Side-chain replacements in a minibinder against a MazG-like nucleotide pyrophosphohydrolase

The starting design is a helical minibinder of 75 residues, and modelling finds no settled way for it to sit on its target, a MazG-like nucleotide pyrophosphohydrolase from Caudoviricetes. Every structure here, like every gain, loss or tie, is a computational estimate rather than a measurement.

Target sequence: MSVFTDVQKFHDAAEVERPSGPVVHPIPYGVSAHQAKMVAIHLELAATSAFHASKSSPDSVALRRIRLMVEELHETIDAMIKGDLPKIADGLADCGVVNAGTADEYGIDLDAVHALVQDANMAKANPETGKFDKDPAGKIIKPEGWTAPDAAIAELVGVAA

Starting design: GYNFSDKELQELLTDEGAYQFAKALRKAVKAGDMEKLRAMYDRVKQAVEKYSGDEEYAEIVAILKILRDHTKGLL

The two are predicted to dock like this:
Amino acid sequence: MSVFTDVQKFHDAAEVERPSGPVVHPIPYGVSAHQAKMVAIHLELAATSAFHASKSSPDSVALRRIRLMVEELHETIDAMIKGDLPKIADGLADCGVVNAGTADEYGIDLDAVHALVQDANMAKANPETGKFDKDPAGKIIKPEGWTAPDAAIAELVGVAA
Amino acid sequence: GYNFSDKELQELLTDEGAYQFAKALRKAVKAGDMEKLRAMYDRVKQAVEKYSGDEEYAEIVAILKILRDHTKGLL
């Protein structure tokens, strides 16, 4: 049971099609060069701010984790904009590593939190079809009695404190 | 006070120029190169001063104002 295969299960219930293999640009791509450059500029600035703040407070675990998360997200999105498929794949894996490292340094049992989120997501599925029901706009309909995982997550991390 | 040429300022007035400025800024911060940071601030400040109010460049000048203010905060 992995985060990736759980997301694939969620996407199957949502009837999201996947390519048969890796693609540089999912279809429809729809990203203009101008908008890509504006996103890249703001990510450069965020990475600069995160580095500067972390350097100014070198004992802060929180600032170091913020820096690592911002830097990896920036590198991955830059690779997506440039269409560099090997770097997209590496960056996605590294985002996962940095995310888990942050959870570890915050004392959060990320696997347990993920299970609560996945259960809530899959609880939206119609038990007769295994698929999500959708309104005319294509938005997933939350069945009556469905609850967000927020309270369960709060209990889980508050007990760990 | 260094005064940048019109050519040096106009290079910032494109998406690519602003992007390269942001990349160079991150590099200068990581290197701790305060002389470079001050020169970069002066350049983007002068570009904003010269091209503010020019409707042709209004969108990119808005980005350059963000870069200017960000760079100032690193000094």
């Amino acid at each position: 049971m992995s985060v990736f295969t759980d997301v694939q299960k969620f996407h199957d219930a949502a009837e999201v099609e996947r390519p048969s293999g890796p693609v540089v640009h999912p279809i429809p791509y729809g990203v203009s060069a101008h908008q890509a450059k504006m996103v890249a500029i703001h990510l450069e600035l965020a990475a600069t701010s995160a580095f500067h703040a972390s350097k100014s407070s070198p004992d802060s675990v929180a600032l170091r984790r913020i820096r690592l998360m911002v830097e990896e997200l920036h590198e991955t999105i830059d690779a997506m904009i440039k269409g560099d498929l090997p770097k997209i794949a590496d960056g996605l894996a590294d985002c996962g590593v940095v995310n888990a490292g942050t959870a570890d340094e915050y004392g959060i049992d990320l696997d347990a939190v993920h299970a609560l989120v996945q259960d809530a997501n899959m609880a939206k599925a119609n038990p007769e079809t295994g698929k999500f029901d959708k309104d005319p706009a294509g938005k997933i309909i939350k069945p009556e009695g469905w609850t967000a995982p927020d309270a369960a997550i709060a209990e889980l991390v508050g007990v760990a404190a | 006070g260094y005064n940048f040429s019109d050519k040096e300022l106009q290079e910032l007035l494109t998406d690519e120029g602003a992007y390269q400025f942001a990349k160079a800024l991150r590099k200068a911060v990581k290197a701790g190169d305060m002389e470079k940071l001050r020169a970069m601030y002066d350049r983007v400040k002068q570009a904003v001063e010269k091209y503010s109010g020019d409707e042709e460049y209004a969108e990119i000048v808005a980005i350059l104002k963000i870069l200017r203010d960000h760079t100032k905060g690193l000094l």

Each trial makes replacements in the binder and is compared with the parent sequence, the best design up to that point.

Trial 1 changes Glu16 to Lys and Arg26 to Met in the binder's second helix, and Ile66 to Tyr in its fourth. The combination is predicted to be deleterious. Neither version docks reliably, so contacts cannot explain the decline, and the starting design remains the parent sequence.

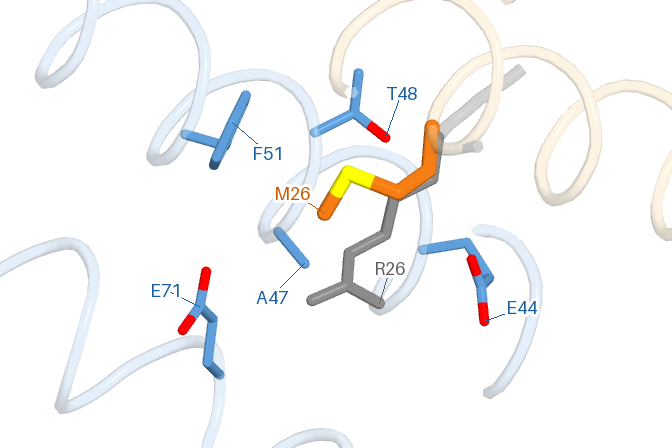
Arg26 to Met with target Glu44, Thr48 and Phe51, the old side chain in gray, the new one in orange and target residues in blue. In every panel, a dashed line is a polar contact in that particular model; only those that persist from model to model count as bonds in the text.

Trial 2 replaces Val29 to Thr and Lys30 to Tyr in the second helix, with His70 to Val in the fourth. This set is predicted to be beneficial, and the binder now takes a defined position against the target's helices. Thr29 rests on target Thr48 and Phe51, Tyr30 lies against Phe51 and hydrogen-bonds to Glu71, and Val70 meets Leu45. Tyrosine plausibly suits its site by offering a ring to the phenylalanine and a hydroxyl to the carboxylate, though no replacement can be credited alone. All three are carried forward.

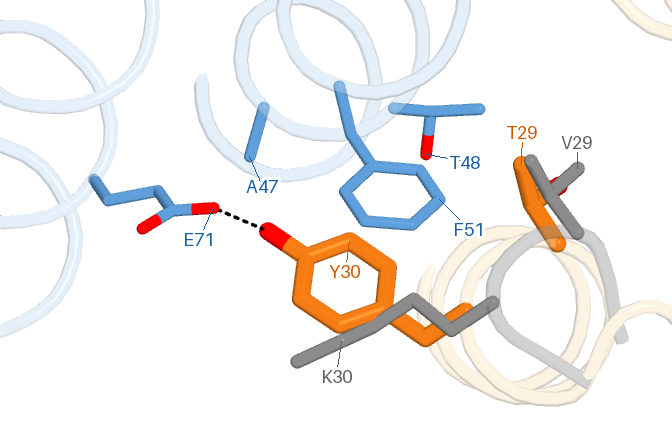
Val29 to Thr and Lys30 to Tyr, with target Thr48, Phe51 and Glu71.

Trial 3 combines Tyr19 to Phe, Arg26 to Ala and Thr29 to Leu, and is predicted to be strongly deleterious. In the parent sequence, Tyr19 lies across target Lys37, Ala40 and Ile41, while Arg26 presses on Glu44 and His74 and forms a salt bridge with Glu44. The variant gives up a hydroxyl and a positive charge, adds bulk beside target Thr48, and has no dependable placement.

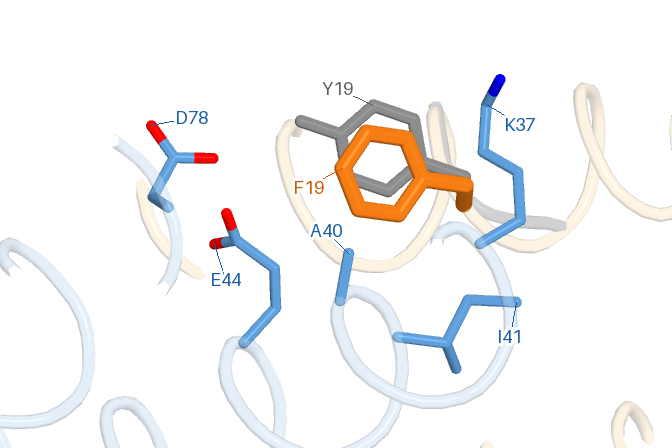
Tyr19 to Phe overlaid on the parent's pose, with target Lys37, Ala40 and Ile41.

Trial 4 makes Arg26 to Ala alone. The effect is predicted to be severely deleterious, and the defined pose disappears. A methyl group can neither pair with target Glu44 nor reach toward His74, which suggests that arginine anchors the second helix. This replacement could account for trial 3 by itself, leaving the effects of Phe19 and Leu29 unknown.

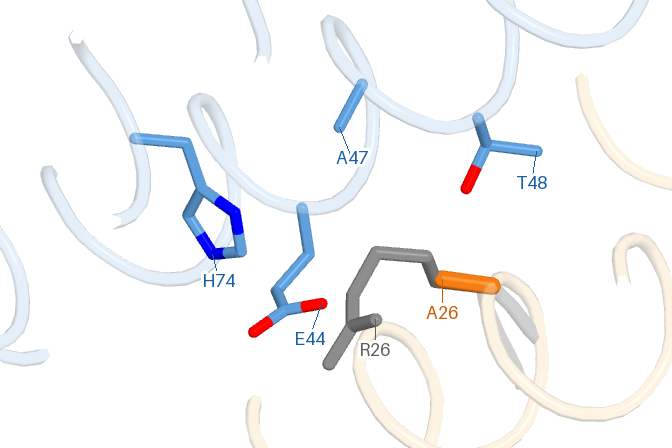
Arg26 to Ala overlaid on the parent's pose, with target Glu44 and His74.

Trial 5 changes Lys23 to Val, which is predicted to be beneficial. Both side chains lean on target Glu44, but lysine also brings its positive charge close to target Lys82. Valine keeps the packing without that charge, so relief of repulsion is a likely contributor. Val23 joins the parent sequence.

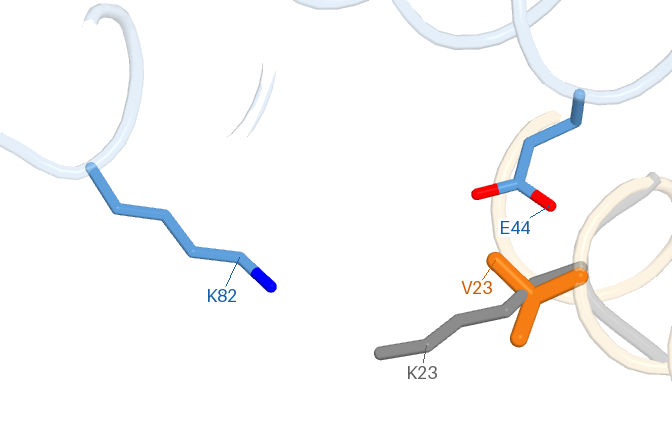
Lys23 to Val, with target Glu44 and Lys82.

Trial 6 pairs Glu16 to Ser with Tyr30 to Phe, and the prediction is strongly deleterious. Binder Glu16 forms a salt bridge with target Lys37 that a short, uncharged serine cannot make. Phenylalanine keeps the ring at position 30 but lacks the hydroxyl that bonds to target Glu71. The variant no longer docks convincingly, and either loss, or both, may be responsible.

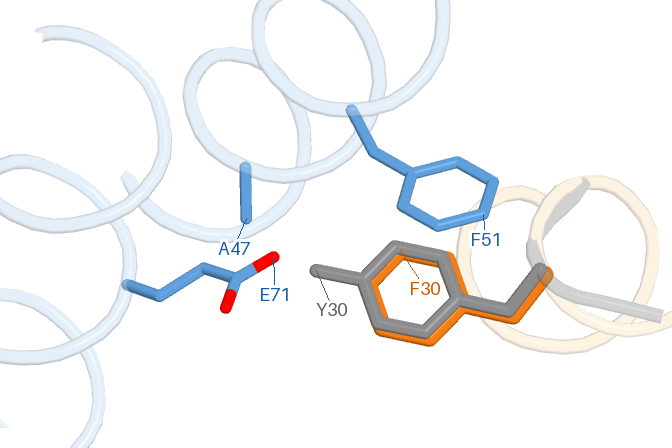
Tyr30 to Phe, with target Phe51 and Glu71.

In trial 7, Ile63 to Met and Leu67 to Asp are together predicted to be highly deleterious. These fourth-helix positions cover a nonpolar strip, with Ile63 on target Met38 and Ile41 and Leu67 on Leu45. The variant's placement is uncertain. Burying a carboxylate against leucine would be costly, making Asp67 the likelier cause, although the longer, more flexible methionine may contribute.

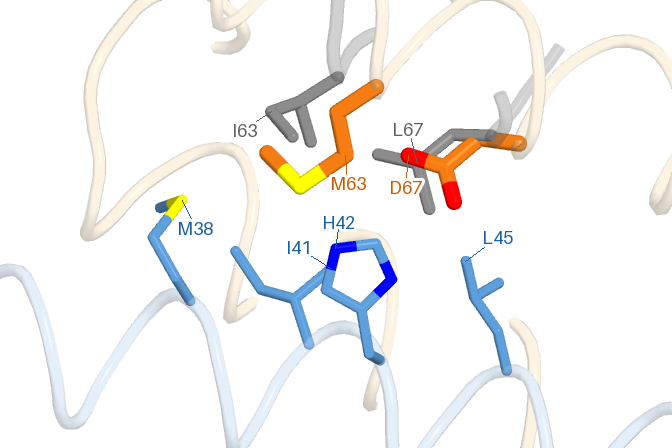
Ile63 to Met and Leu67 to Asp, with target Met38, Ile41 and Leu45.

Trial 8 brings Leu25 to Val, Glu59 to Thr and Val70 to Tyr. A large deleterious effect is predicted, with no reliable pose. In the parent sequence, Leu25 only grazes target Leu45 and Thr48, Glu59 hydrogen-bonds to His34, and Val70 sits on Leu45. Threonine may be too short to reach the histidine and tyrosine too large for valine's place, while Val25 could loosen the binder's own packing.

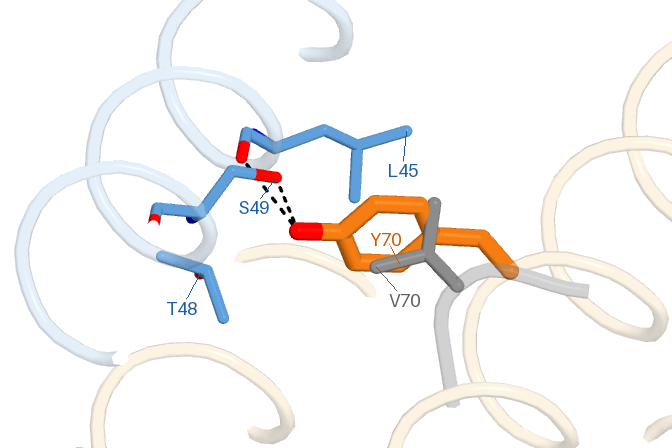
Val70 to Tyr, with target Leu45, Thr48 and Ser49.

Trial 9 changes only Arg26 to Glu and is predicted to be strongly deleterious. An acid now occupies the position that paired with target Glu44, and the binder fails to settle. Repulsion probably adds to the damage, but the alanine result suggests that simply losing arginine is enough.

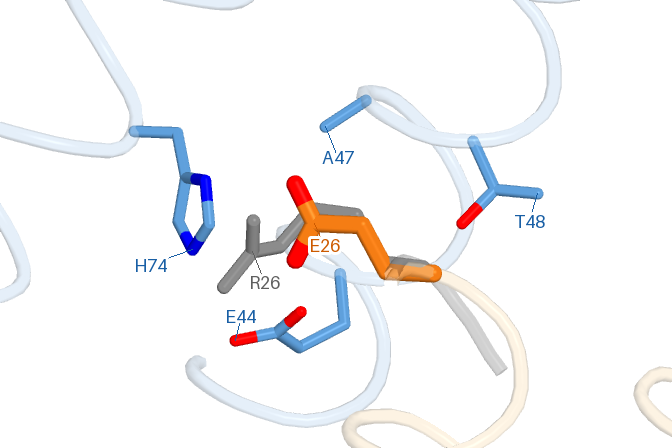
Arg26 to Glu, with target Glu44 and His74.

Trial 10 makes Asp15 to Asn, Ala18 to Gly and Arg26 to Lys, a set predicted to be very deleterious. At the start of the parent's second helix, Asp15 hydrogen-bonds to target His34 and rests on Lys37 and Met38, while Ala18 just brushes Ile41. No clear pose survives. Asparagine removes a charge near Lys37, glycine tends to weaken helices, and lysine keeps arginine's charge without its broad guanidinium group, so several explanations remain open.

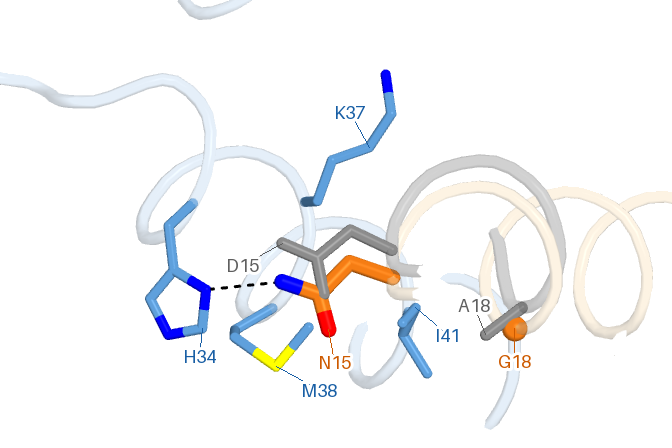
Asp15 to Asn and Ala18 to Gly, with target His34, Lys37, Met38 and Ile41.

For trial 11, the replacements are Val23 to Leu, Arg26 to Lys and Val70 to Thr. These too are predicted to be strongly deleterious, leaving the binder without a firm position. Leucine adds bulk beside target Glu44, and threonine puts a hydroxyl where valine met Leu45. Lys26 is shared with trial 10, hinting that positive charge alone cannot stand in for arginine, though neither trial isolates it.

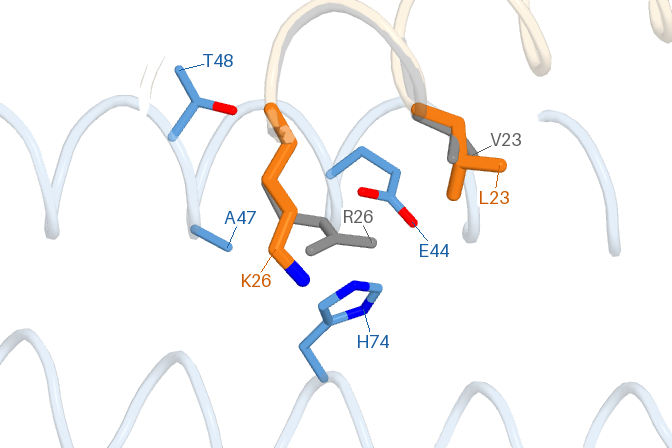
Arg26 to Lys and Val23 to Leu, with target Glu44 and His74.

Trial 12 changes Val23 to Lys, Thr29 to Ser and Glu59 to Asp. The predicted outcome is severely deleterious. Serine lacks threonine's methyl group at the contact with target Thr48 and Phe51, and aspartate shortens the reach toward His34. The pose becomes unreliable, which Lys23 alone seems unlikely to explain, since an earlier parent docks with it.

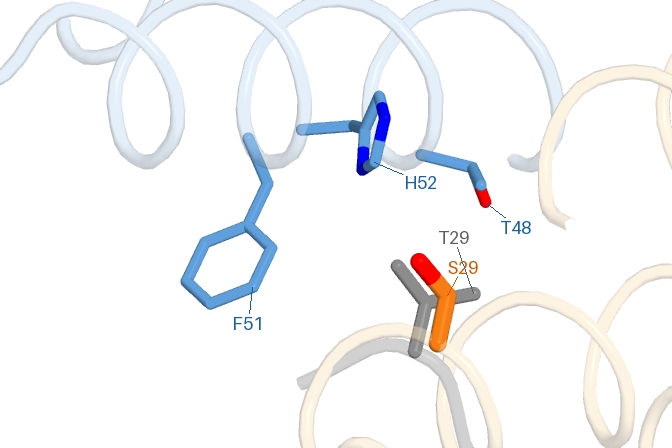
Thr29 to Ser, with target Thr48, Phe51 and His52.

Trial 13 changes Asp15 to Glu, which is predicted to be neutral. The longer acid keeps the hydrogen bond to target His34 and the contact with Met38, while trading packing against Lys37 for packing against His34. The site apparently accepts either length of carboxylate, and the parent sequence keeps Asp15.

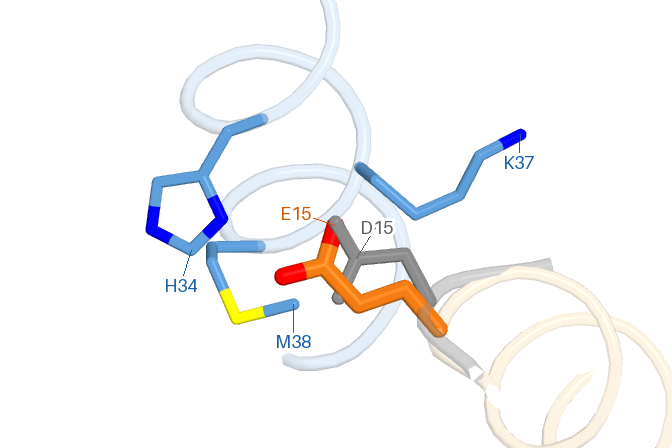
Asp15 to Glu, with target His34, Lys37 and Met38.

In trial 14, Thr29 to Ala with Tyr30 to Glu is predicted to be strongly deleterious. The binder still docks, but Ala29 only skims target Thr48 and Phe51. Glu30 keeps contact with Phe51 while losing the hydrogen bond to Glu71, whose negative charge it shares. Binder Arg26 also stops packing against target Glu44, suggesting that the disturbance spreads along the helix.

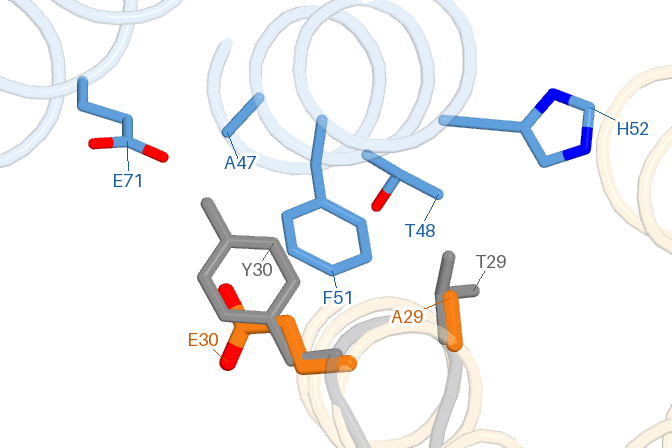
Tyr30 to Glu and Thr29 to Ala, with target Thr48, Phe51 and Glu71.

Trial 15 combines Arg26 to Phe, Ile63 to Leu and Val70 to Ala. The set is predicted to be highly deleterious, and its docking is unresolved. Phenylalanine supplies bulk but no charge for target Glu44, leucine reshapes the side chain facing Met38 and Ile41, and alanine offers less surface to Leu45. Given the single replacements at position 26, the missing arginine is probably sufficient explanation.

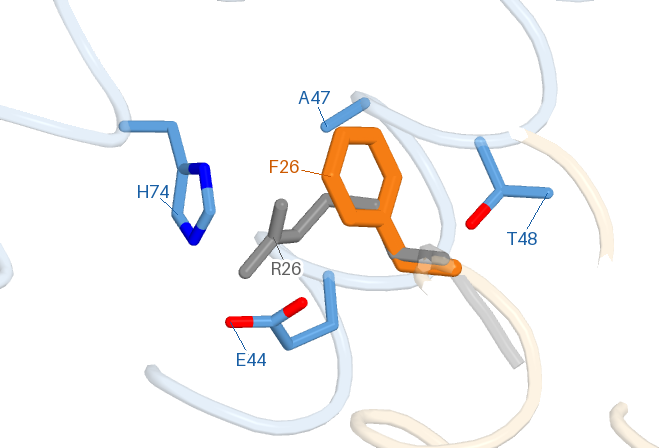
Arg26 to Phe, with target Glu44 and His74.

Trial 16 pairs Thr29 to Ala with Tyr30 to Lys, and a large deleterious effect is again predicted. Lysine might be expected to complement target Glu71, yet no trustworthy pose emerges. With Ala29 present in both this trial and trial 14, neither charge at position 30 preserves the parent's standing. Tyrosine's ring and hydroxyl may matter more than charge, but the smaller residue at 29 could also be at fault.

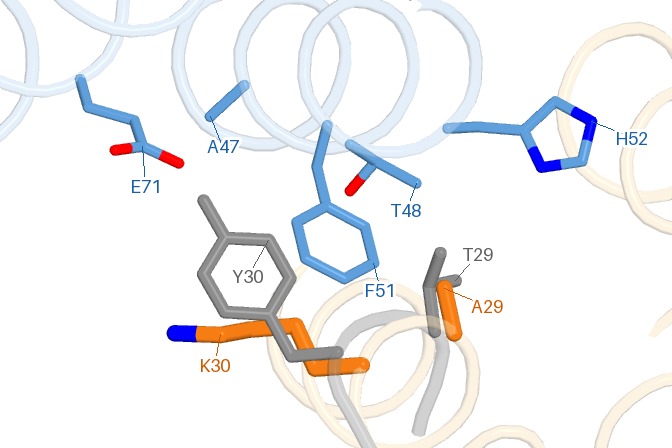
Tyr30 to Lys and Thr29 to Ala, with target Thr48, Phe51 and Glu71.

Trial 17 changes Ile63 to Val and Leu67 to Ile, which together are predicted to be strongly beneficial. Val63 stays on target Ile41 but gives up Met38, and Ile67 meets Leu45 as leucine did. These contacts do not explain so large a gain. Possibly the compact, beta-branched pair seats the fourth helix more comfortably on the nonpolar strip. Both replacements enter the parent sequence.

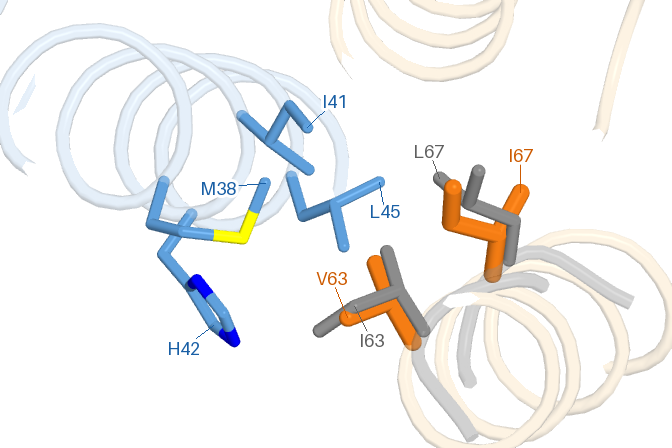
Ile63 to Val and Leu67 to Ile, with target Met38, Ile41 and Leu45.

Trial 18 makes Val23 to Lys, Ile66 to Leu and Gly73 to Asn, with an effect predicted to be neutral. Lys23 lies on target Glu44 and again approaches Lys82. Leu66 packs against Leu45, where isoleucine only grazed His42 and Leu45, and Asn73 stays as marginal to His52 as glycine was. Better packing may offset the returning repulsion, or position 23 may matter less in this background. The parent sequence is retained.

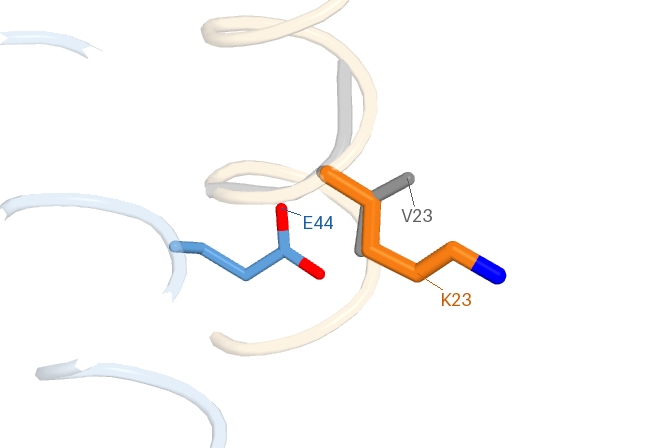
Val23 to Lys, with target Glu44.

The best design overall comes from trial 17 and carries Lys23 to Val, Val29 to Thr, Lys30 to Tyr, Ile63 to Val, Leu67 to Ile and His70 to Val. It is predicted to be far better than the start, with a confidently modelled interface.

Final design: GYNFSDKELQELLTDEGAYQFAVALRKATYAGDMEKLRAMYDRVKQAVEKYSGDEEYAEIVAVLKIIRDVTKGLL

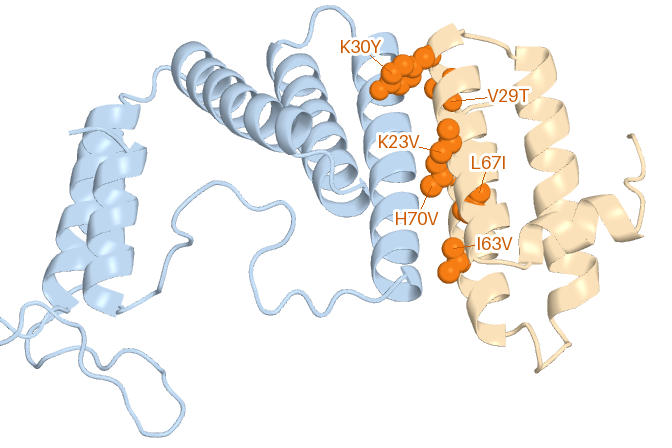
The final complex, with the target in pale blue, the binder in pale orange and side chains that differ from the start as orange spheres.

Against this target, the predictions favor a binder that presents polar anchors and close packing from two helices. On the second helix, the best-supported requirement is Arg26, paired with target Glu44 and resting on His74. Binder Ala22 and Val23 also lie against Glu44, and the uncharged valine avoids a like charge near target Lys82. At one end of this helix, the models favor an acid of either length at 15 for target His34, Glu16 for Lys37, and Tyr19 across Lys37, Ala40 and Ile41. At the other end they favor Thr29 on target Thr48, and Tyr30 with its ring on Phe51 and its hydroxyl bonded to Glu71.

On the fourth helix, Glu59 hydrogen-bonds to target His34, and the predictions prefer branched nonpolar side chains along the rest: Val63 on Ile41, Ile67 on Leu45, and Leu74 on Thr48 and His52. Val70 is retained, although it is not among the main contacts of the final model.

Above all, the predictions argue against replacing Arg26. On the weaker evidence of combined replacements, they also disfavor removing Tyr30's ring or hydroxyl, shortening binder residues 29 or 59, and placing charged or polar groups against the nonpolar strip around target Leu45.